# Mutating a minibinder against a frog thioredoxin-like protein

The target is thioredoxin-like isoform X1 from Hyloidea, possibly a single domain of it: MEQIDDKQSMERVLRDAGEKPVVFSFISYSCPYCKSLLSLLENICQEMPGVIFKTVNAKVSGDLMNAFGITGVPHTFLFKNGIKLYEVIGANKDLLLKYLMEIKS

The starting design is a helical minibinder of 90 residues: MSKEEKKKIKLSKMLLEFAKKVKNKEIKFMLEMFARAFKKYPAKKVVENFLEGPRVFGAGGEYDKKLKKDGISKEEFKNFRKEVKKEANK

Folding the sequences together gives this model.
């Protein structure tokens, strides 16, 4: 699962995704809730090859954090066709899975 | 044709016409992507993403500089965004 850290990389991923859903998870590797979420995302990534998953390392992505008004991690955005459709604040795995099912349909 | 469908058509046209002025390929593609999104999503959702999108993907700096190289002033882009917001609220 690839890490991206700036606006330009995020824009490129969205441009190149076509109709595939794109998941950006803002995380910190020192955060226990983020570690738990990352384990789930790695499993989902293998099971959903039609969904693009990227991590954003909050410690080095200050511009992206500021652009989205993010003050805490984990924080996940789900995009499709360039449009942010869903947002998950914190490590709410059930809500993330619900939104993944909705965005694939 | 519903009021929502008429609004989507007009908003999509507004973005596509503005995109014709843009030479920067990345910004042009994003404008066209938003214009196409009106076919699939509510106008309010697309416009919210567009108005916040310049703020996330270059508004206030990166896109302003790139648009200036294309001869599009910061004020022109600001006025266009105001027009989009006005149309979305009709």
């Amino acid at each position: 699962m690839e890490q991206i850290d700036d606006k330009q990389s995020m824009e490129r991923v969205l441009r190149d995704a076509g109709e595939k859903p794109v998941v950006f998870s803002f995380i910190s590797y020192s955060c226990p809730y983020c570690k738990s979420l990352l384990s789930l995302l790695e499993n989902i990534c293998q099971e959903m090859p039609g969904v693009i998953f990227k991590t954003v390392n909050a410690k080095v992505s200050g511009d992206l954090m500021n652009a989205f008004g993010i003050t805490g991690v984990p924080h996940t955005f789900l995009f499709k066709n360039g449009i942010k459709l869903y947002e998950v604040i914190g490590a709410n795995k059930d809500l993330l899975l619900k939104y993944l099912m909705e965005i694939k349909s | 044709m519903s009021k929502e469908e008429k609004k989507k058509i007009k908003l999509s046209k507004m973005l596509l016409e503005f995109a014709k002025k843009v030479k920067n390929k990345e910004i042009k593609f994003m404008l066209e992507m938003f214009a196409r999104a009106f076919k699939k999503y509510p106008a309010k959702k697309v416009v919210e993403n567009f108005l916040e999108g310049p703020r996330v993907f270059g508004a206030g700096g990166e896109y302003d500089k790139k648009l200036k190289k294309d001869g599009i002033s910061k004020e022109e882009f600001k006025n266009f965004r105001k027009e989009v917001k006005k149309e979305a609220n009709k």

The site spans helices and strands of the target. On the helical side, nonpolar M10, L14, A67 and F68 lie among charged K7, E11 and R15, with E19 in a nearby loop. On the other side, a hairpin runs from F79 to L85, turning at N81 and G82 and presenting I83.

The starting binder meets this surface mainly with helices 2 and 3, along with Y41 in the loop between them and Y63 in helix 4. Each mutant is made from the best design so far, called the template, and compared with it. All structures and effects on binding here come from prediction, so they are plausible guesses and not measurements.

1. F57T, in binder helix 3, scores far below the template. The phenylalanine ring rests against target M10, E11 and L14, and with threonine the binder can no longer be placed reliably. A short, polar side chain probably cannot cover this largely nonpolar patch.

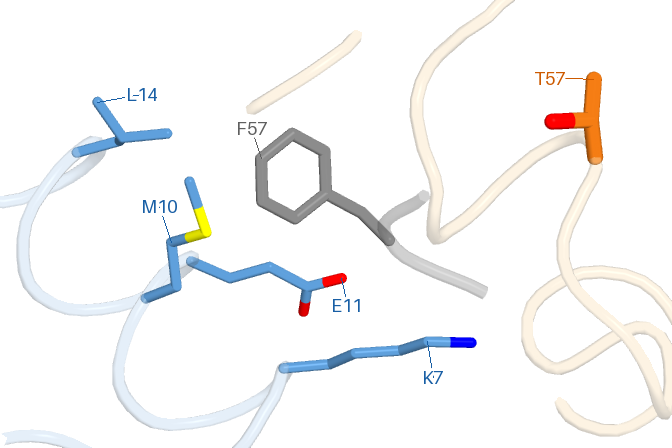
F57T laid onto the template's pose near target K7, M10, E11 and L14, with the old side chain gray, the new one orange and target residues blue. Only one of the repeated predictions is pictured each time, with dashes for its possible hydrogen bonds; the description keeps to bonds found in a majority of the models.

2. A37G, in helix 2, is disfavored by the calculation. The alanine methyl group touches target I83, and without it the prediction settles on no convincing arrangement. Glycine may cost both that packing and some helix stability, since it makes the backbone more flexible.

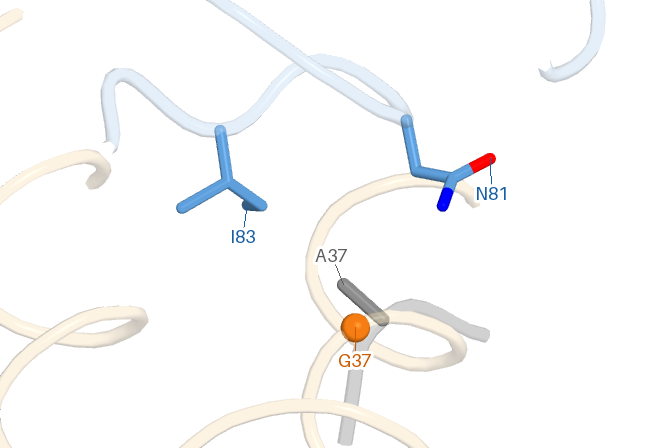
A37G beside target N81 and I83.

3. K45L, in helix 3, scores above the template and is carried forward. Both side chains lie against target I83, but leucine offers a branched hydrocarbon surface with no charge to keep in water, which likely suits an isoleucine partner better. The gain comes even though binder Y63 stops packing against target E11.

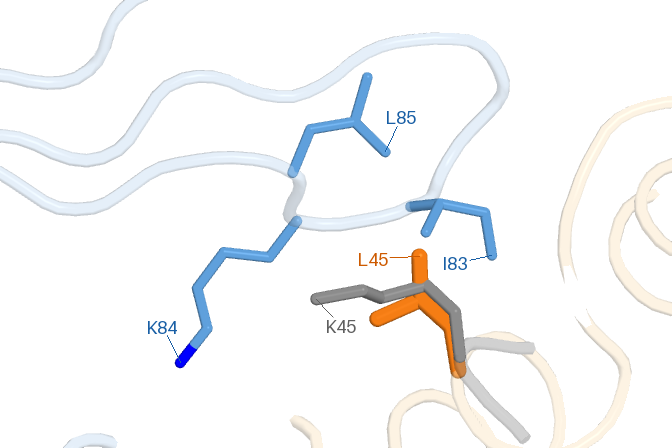
K45L with target I83, K84 and L85.

4. M30I and K40S in helix 2, combined with F57T, underperform badly in silico. In the template, M30 contacts target E11 and R15, K40 forms a salt bridge with target E19, and F57 leans on E11. The mutant has no dependable binding mode. F57T was already very damaging alone and could account for this, so the other mutations cannot be judged.

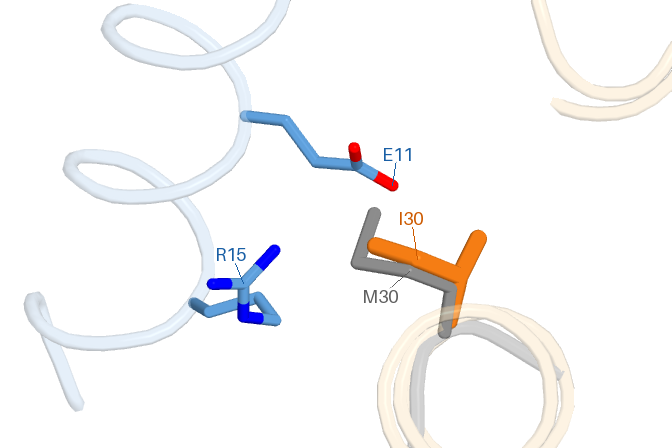
M30I laid onto the template's pose, next to target E11 and R15.

5. With A37L, the modelled interface deteriorates sharply. Alanine fits against target I83, whereas leucine leaves the binder's position uncertain. Leucine is chemically a good partner for isoleucine, so the likely problem is a lack of room at this point on helix 2.

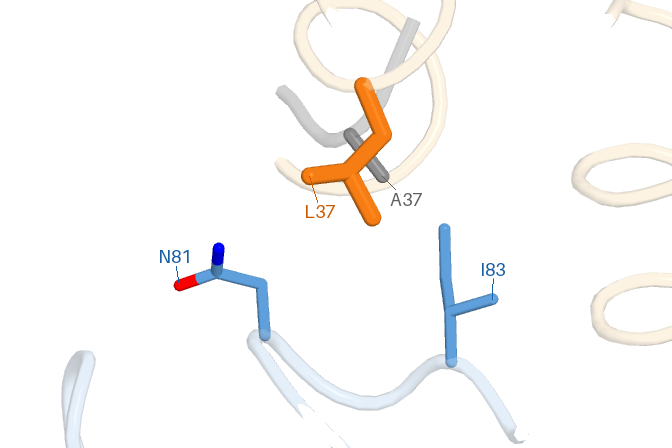
A37L near target N81 and I83.

6. E52L, in helix 3, is favored by the calculation and joins the template. The glutamate has no persistent partner on the target, while leucine reaches target F68, and binder F57 also regains its packing against target L14. Placing a nonpolar side chain instead of a charge beside an aromatic ring plausibly extends the hydrophobic interface.

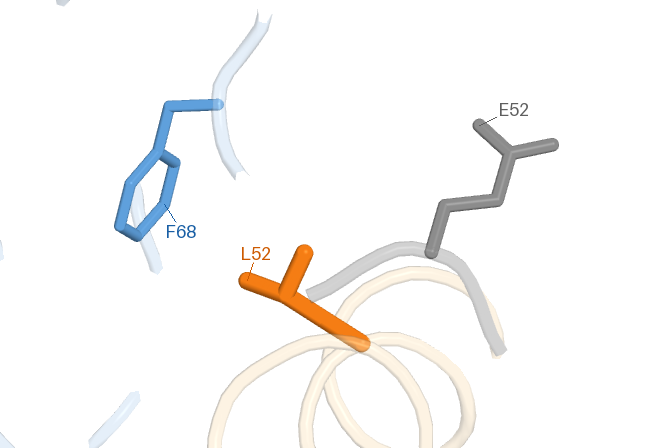
E52L and target F68.

7. S12A, in helix 1, scores about level with the template and is not kept. Neither serine nor alanine engages the target consistently. Binder N49 picks up packing against target K84, but with no evident benefit.

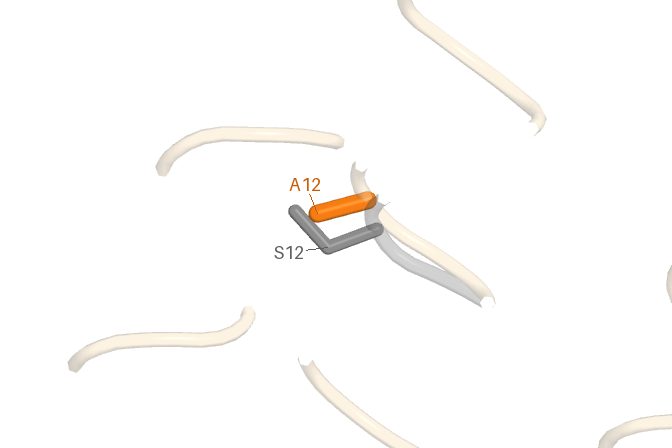
S12A, with no target residue close enough to draw.

8. K20S in helix 1, with K65R and K68A in helix 4, outperforms the template in silico, and all three mutations are carried forward. None of these positions holds a lasting contact with the target before or after, so the contacts do not explain the gain. An effect on the binder's own fold or its lower positive charge is possible, and no single mutation can be credited.

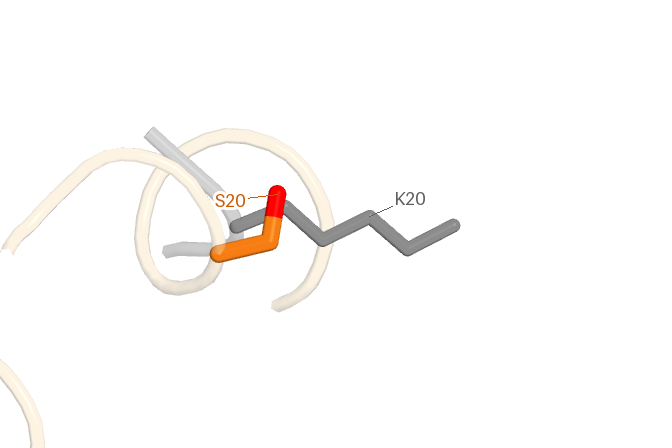
K20S, with no target residue near enough to show.

9. Y41N, in the loop after helix 2, is strongly disfavored. Tyrosine hydrogen-bonds to target N81 and spreads its ring across N81, I83 and L85. With asparagine, no trustworthy complex emerges. Asparagine can form hydrogen bonds too, but it presumably lacks the reach and the broad surface needed to cover the hairpin.

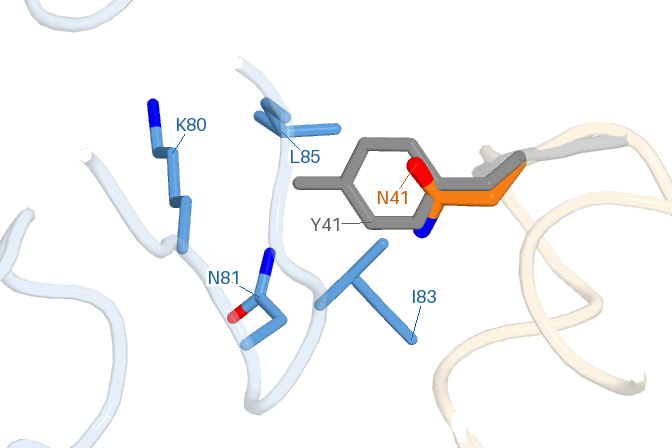
Y41N laid onto the template's pose, with target K80, N81, I83 and L85.

10. The mutant carrying K40R, R55H and Y63W, in helices 2, 3 and 4, scores below the template. R40 keeps the salt bridge to target E19 and adds a hydrogen bond to target N81. However, position 55 trades a hydrogen bond to the backbone of target A67 for a faint touch on target K7, and W63 only grazes target E11, where tyrosine both packs and hydrogen-bonds. Binder F57 also slips off K7. These losses seem to outweigh the new bond, though their shares cannot be separated.

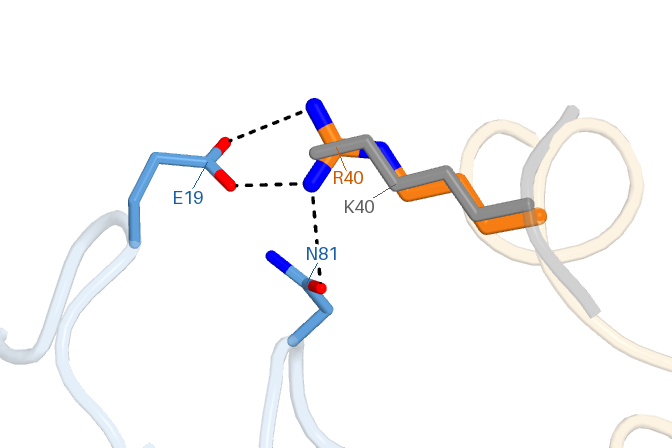
K40R with target E19 and N81.

11. G53A, in helix 3, improves the modelled interface and becomes part of the template. Neither residue makes a stable target contact. Elsewhere, the backbone of binder A59 gains a hydrogen bond to target K7, while binder L52 loses its packing against target F68. Alanine favors helices more than glycine does, so the benefit may come from a steadier or slightly repositioned helix 3.

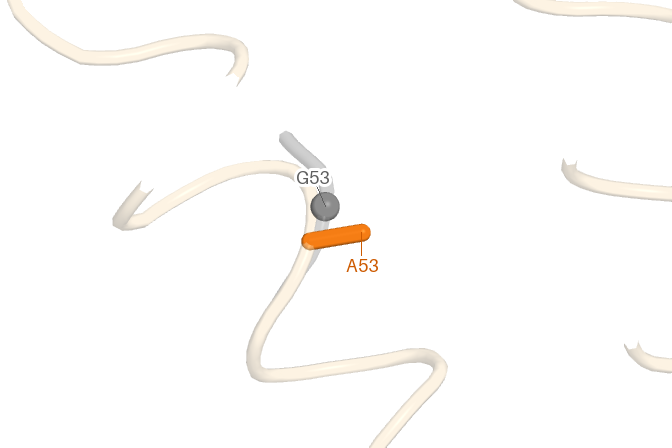
G53A, with no target residue within drawing range.

12. A37Y scores far below the template. Tyrosine still meets target I83 and adds a hydrogen bond to the backbone of N81, while binder L52 and R55 gain contacts with target F68 and A67, respectively. Along helix 2, though, F29 loses target R15, and M30 loses both E11 and R15. The large ring probably wedges that helix away from the target, at a cost the new contacts do not repay.

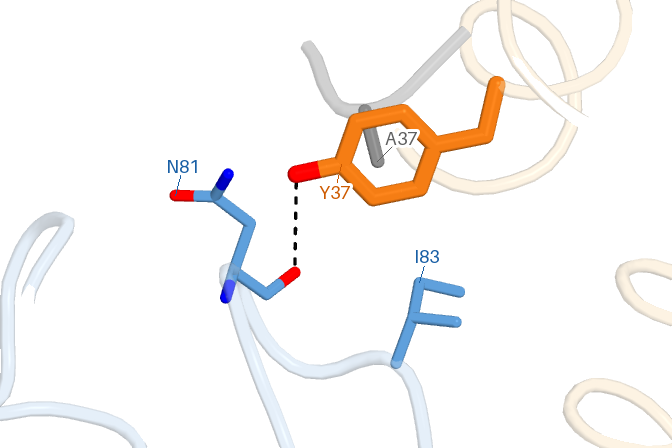
A37Y alongside target N81 and I83.

13. M30H, K40D and L52Q together are heavily disfavored by the calculation. In helix 2, H30 hydrogen-bonds to target E11 but gives up R15, and D40 loses the salt bridge, as expected for an acid offered to target E19. In helix 3, Q52 only brushes target K84. Binder E26 stops packing against R15 and comes near the like charge of E11, while binder Y41 and V46 lose packing on the hairpin. Poorer charge matching and looser packing may both contribute.

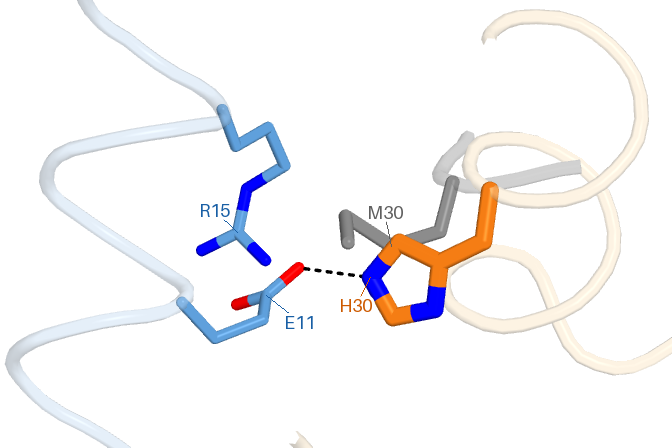
M30H with target E11 and R15.

14. E26W and M30F in helix 2, plus R55K in helix 3, underperform by a wide margin in silico. W26 still lies against target R15 but cannot replace the glutamate's salt bridge. F30 adds target L14 to the methionine's contacts, and K55, like the arginine, hardly reaches target A67. Elsewhere, binder Y63 loses its hydrogen bond to target E11, and Y41 its packing against target N81. The missing charge pair and the extra bulk are both plausible causes.

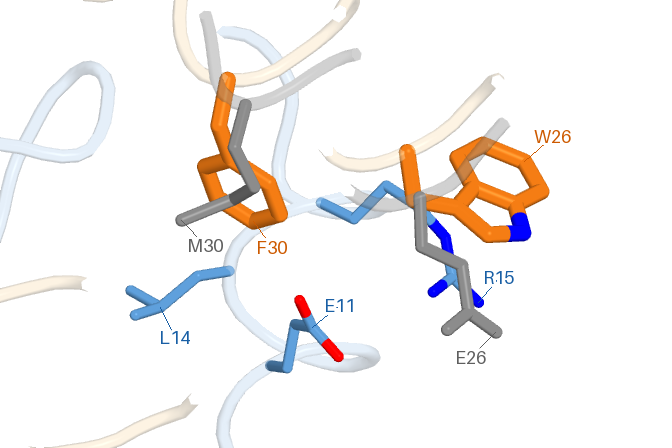
M30F and E26W near target E11, L14 and R15.

15. A37W makes the modelled interface deteriorate severely. The alanine's contact with target I83 gives way to a complex that cannot be predicted with confidence. Together with glycine, leucine and tyrosine at this position, the result suggests a space that suits a methyl group and little more.

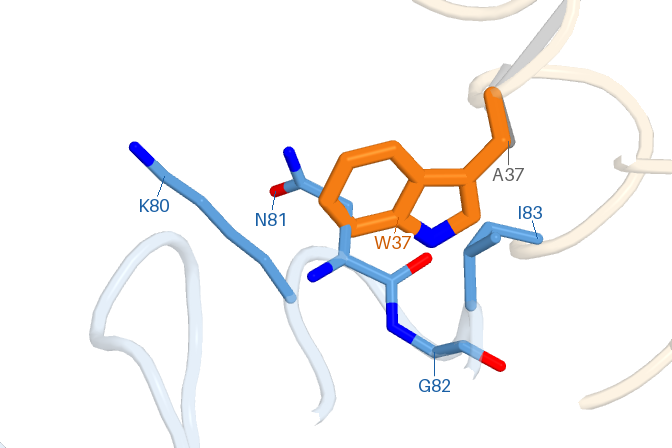
A37W laid onto the template's pose, with target K80, N81, G82 and I83.

16. F34V, in helix 2, is strongly disfavored by the calculation. Phenylalanine reaches target I83, while valine keeps no regular contact with the target, and binder V46 loses I83 as well. Being hydrophobic is apparently not enough here: the ring may be needed both to span the gap and to support the neighboring packing.

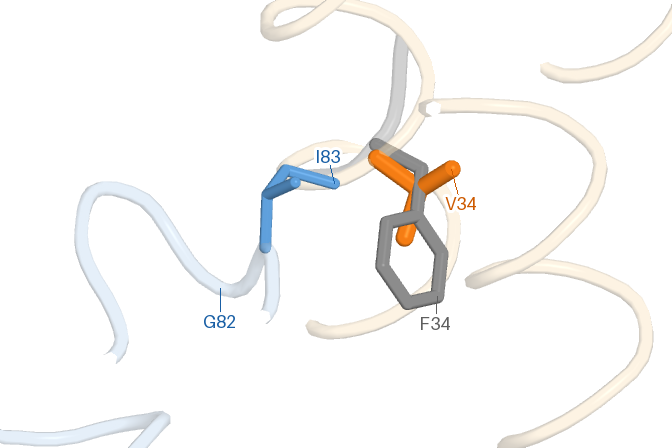
F34V with target G82 and I83.

17. Y63H, in helix 4, scores below the template. Both residues hydrogen-bond to target E11, so the contacts leave the drop unexplained. The longer tyrosine may offer better geometry or fit better within the binder.

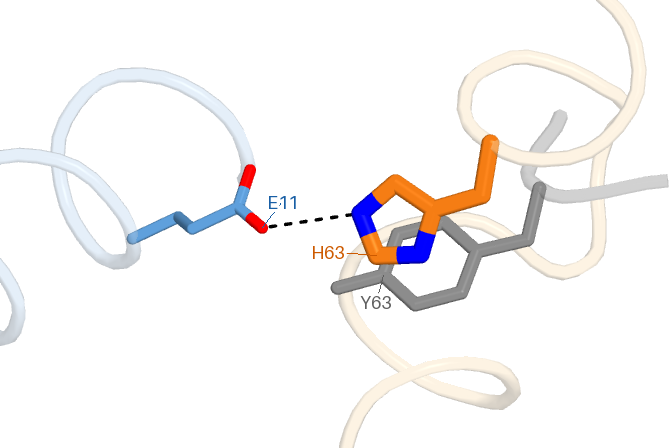
Y63H and target E11.

18. N49Y, in helix 3, greatly underperforms in silico. Asparagine nestles against target I83 and K84 and hydrogen-bonds to the K84 backbone, whereas the tyrosine mutant finds no reliable placement. A compact amide is well suited to pairing with a strand's backbone, and a large ring probably cannot fit the same space.

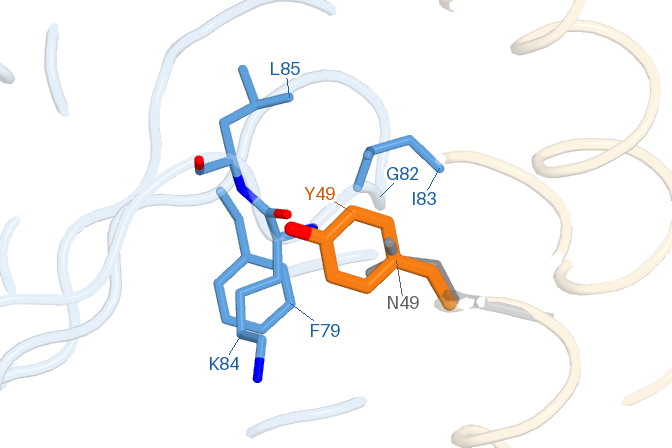
N49Y laid onto the template's pose, with target F79, G82, I83, K84 and L85.

The best design overall is the template established by mutant 11, carrying K20S, K45L, E52L, G53A, K65R and K68A. It scores far above the starting design, and its interface is predicted with confidence.

Its sequence is: MSKEEKKKIKLSKMLLEFASKVKNKEIKFMLEMFARAFKKYPAKLVVENFLLAPRVFGAGGEYDRKLAKDGISKEEFKNFRKEVKKEANK

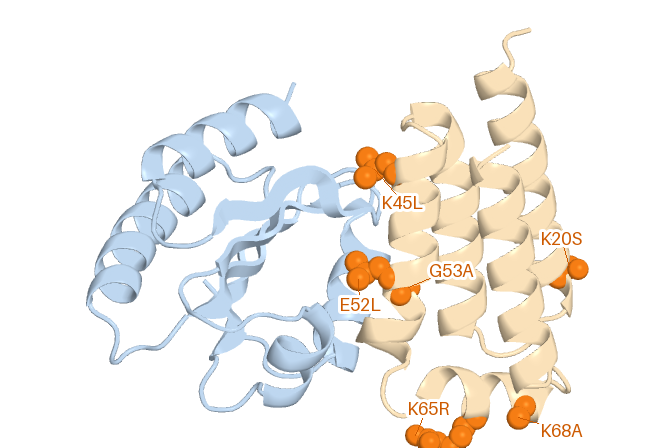
The final complex, with the target pale blue, the binder pale orange and the side chains that differ from the start as orange spheres.

The predictions favor a binder that surrounds target I83 with closely fitted, mostly nonpolar side chains. That means a large ring at binder position 34, alanine at 37, and leucine over lysine at 45, with V46 alongside. Binder Y41 covers the hairpin and hydrogen-bonds to target N81, while the small amide of N49 pairs with the backbone of target K84.

On the target's helical side, they favor binder F57 over the patch around M10 and L14, and tyrosine at 63 facing E11. The best design also keeps M30 against target E11 and R15, and matches charges by pairing E26 with R15 and K40 with E19, although these three binder positions were changed only in combination with other mutations. In helix 3, leucine at 52 and alanine at 53 are both favored, even though neither holds a firm target contact in the final model.

The calculations argue against shrinking the aromatic side chains at binder positions 34, 41, 57 and 63, putting glycine or a bulky residue at 37, and replacing N49 with a large ring. Breaking the salt bridges also looks risky. A larger side chain that adds a local contact is not expected to help binding if it unseats the contacts around it.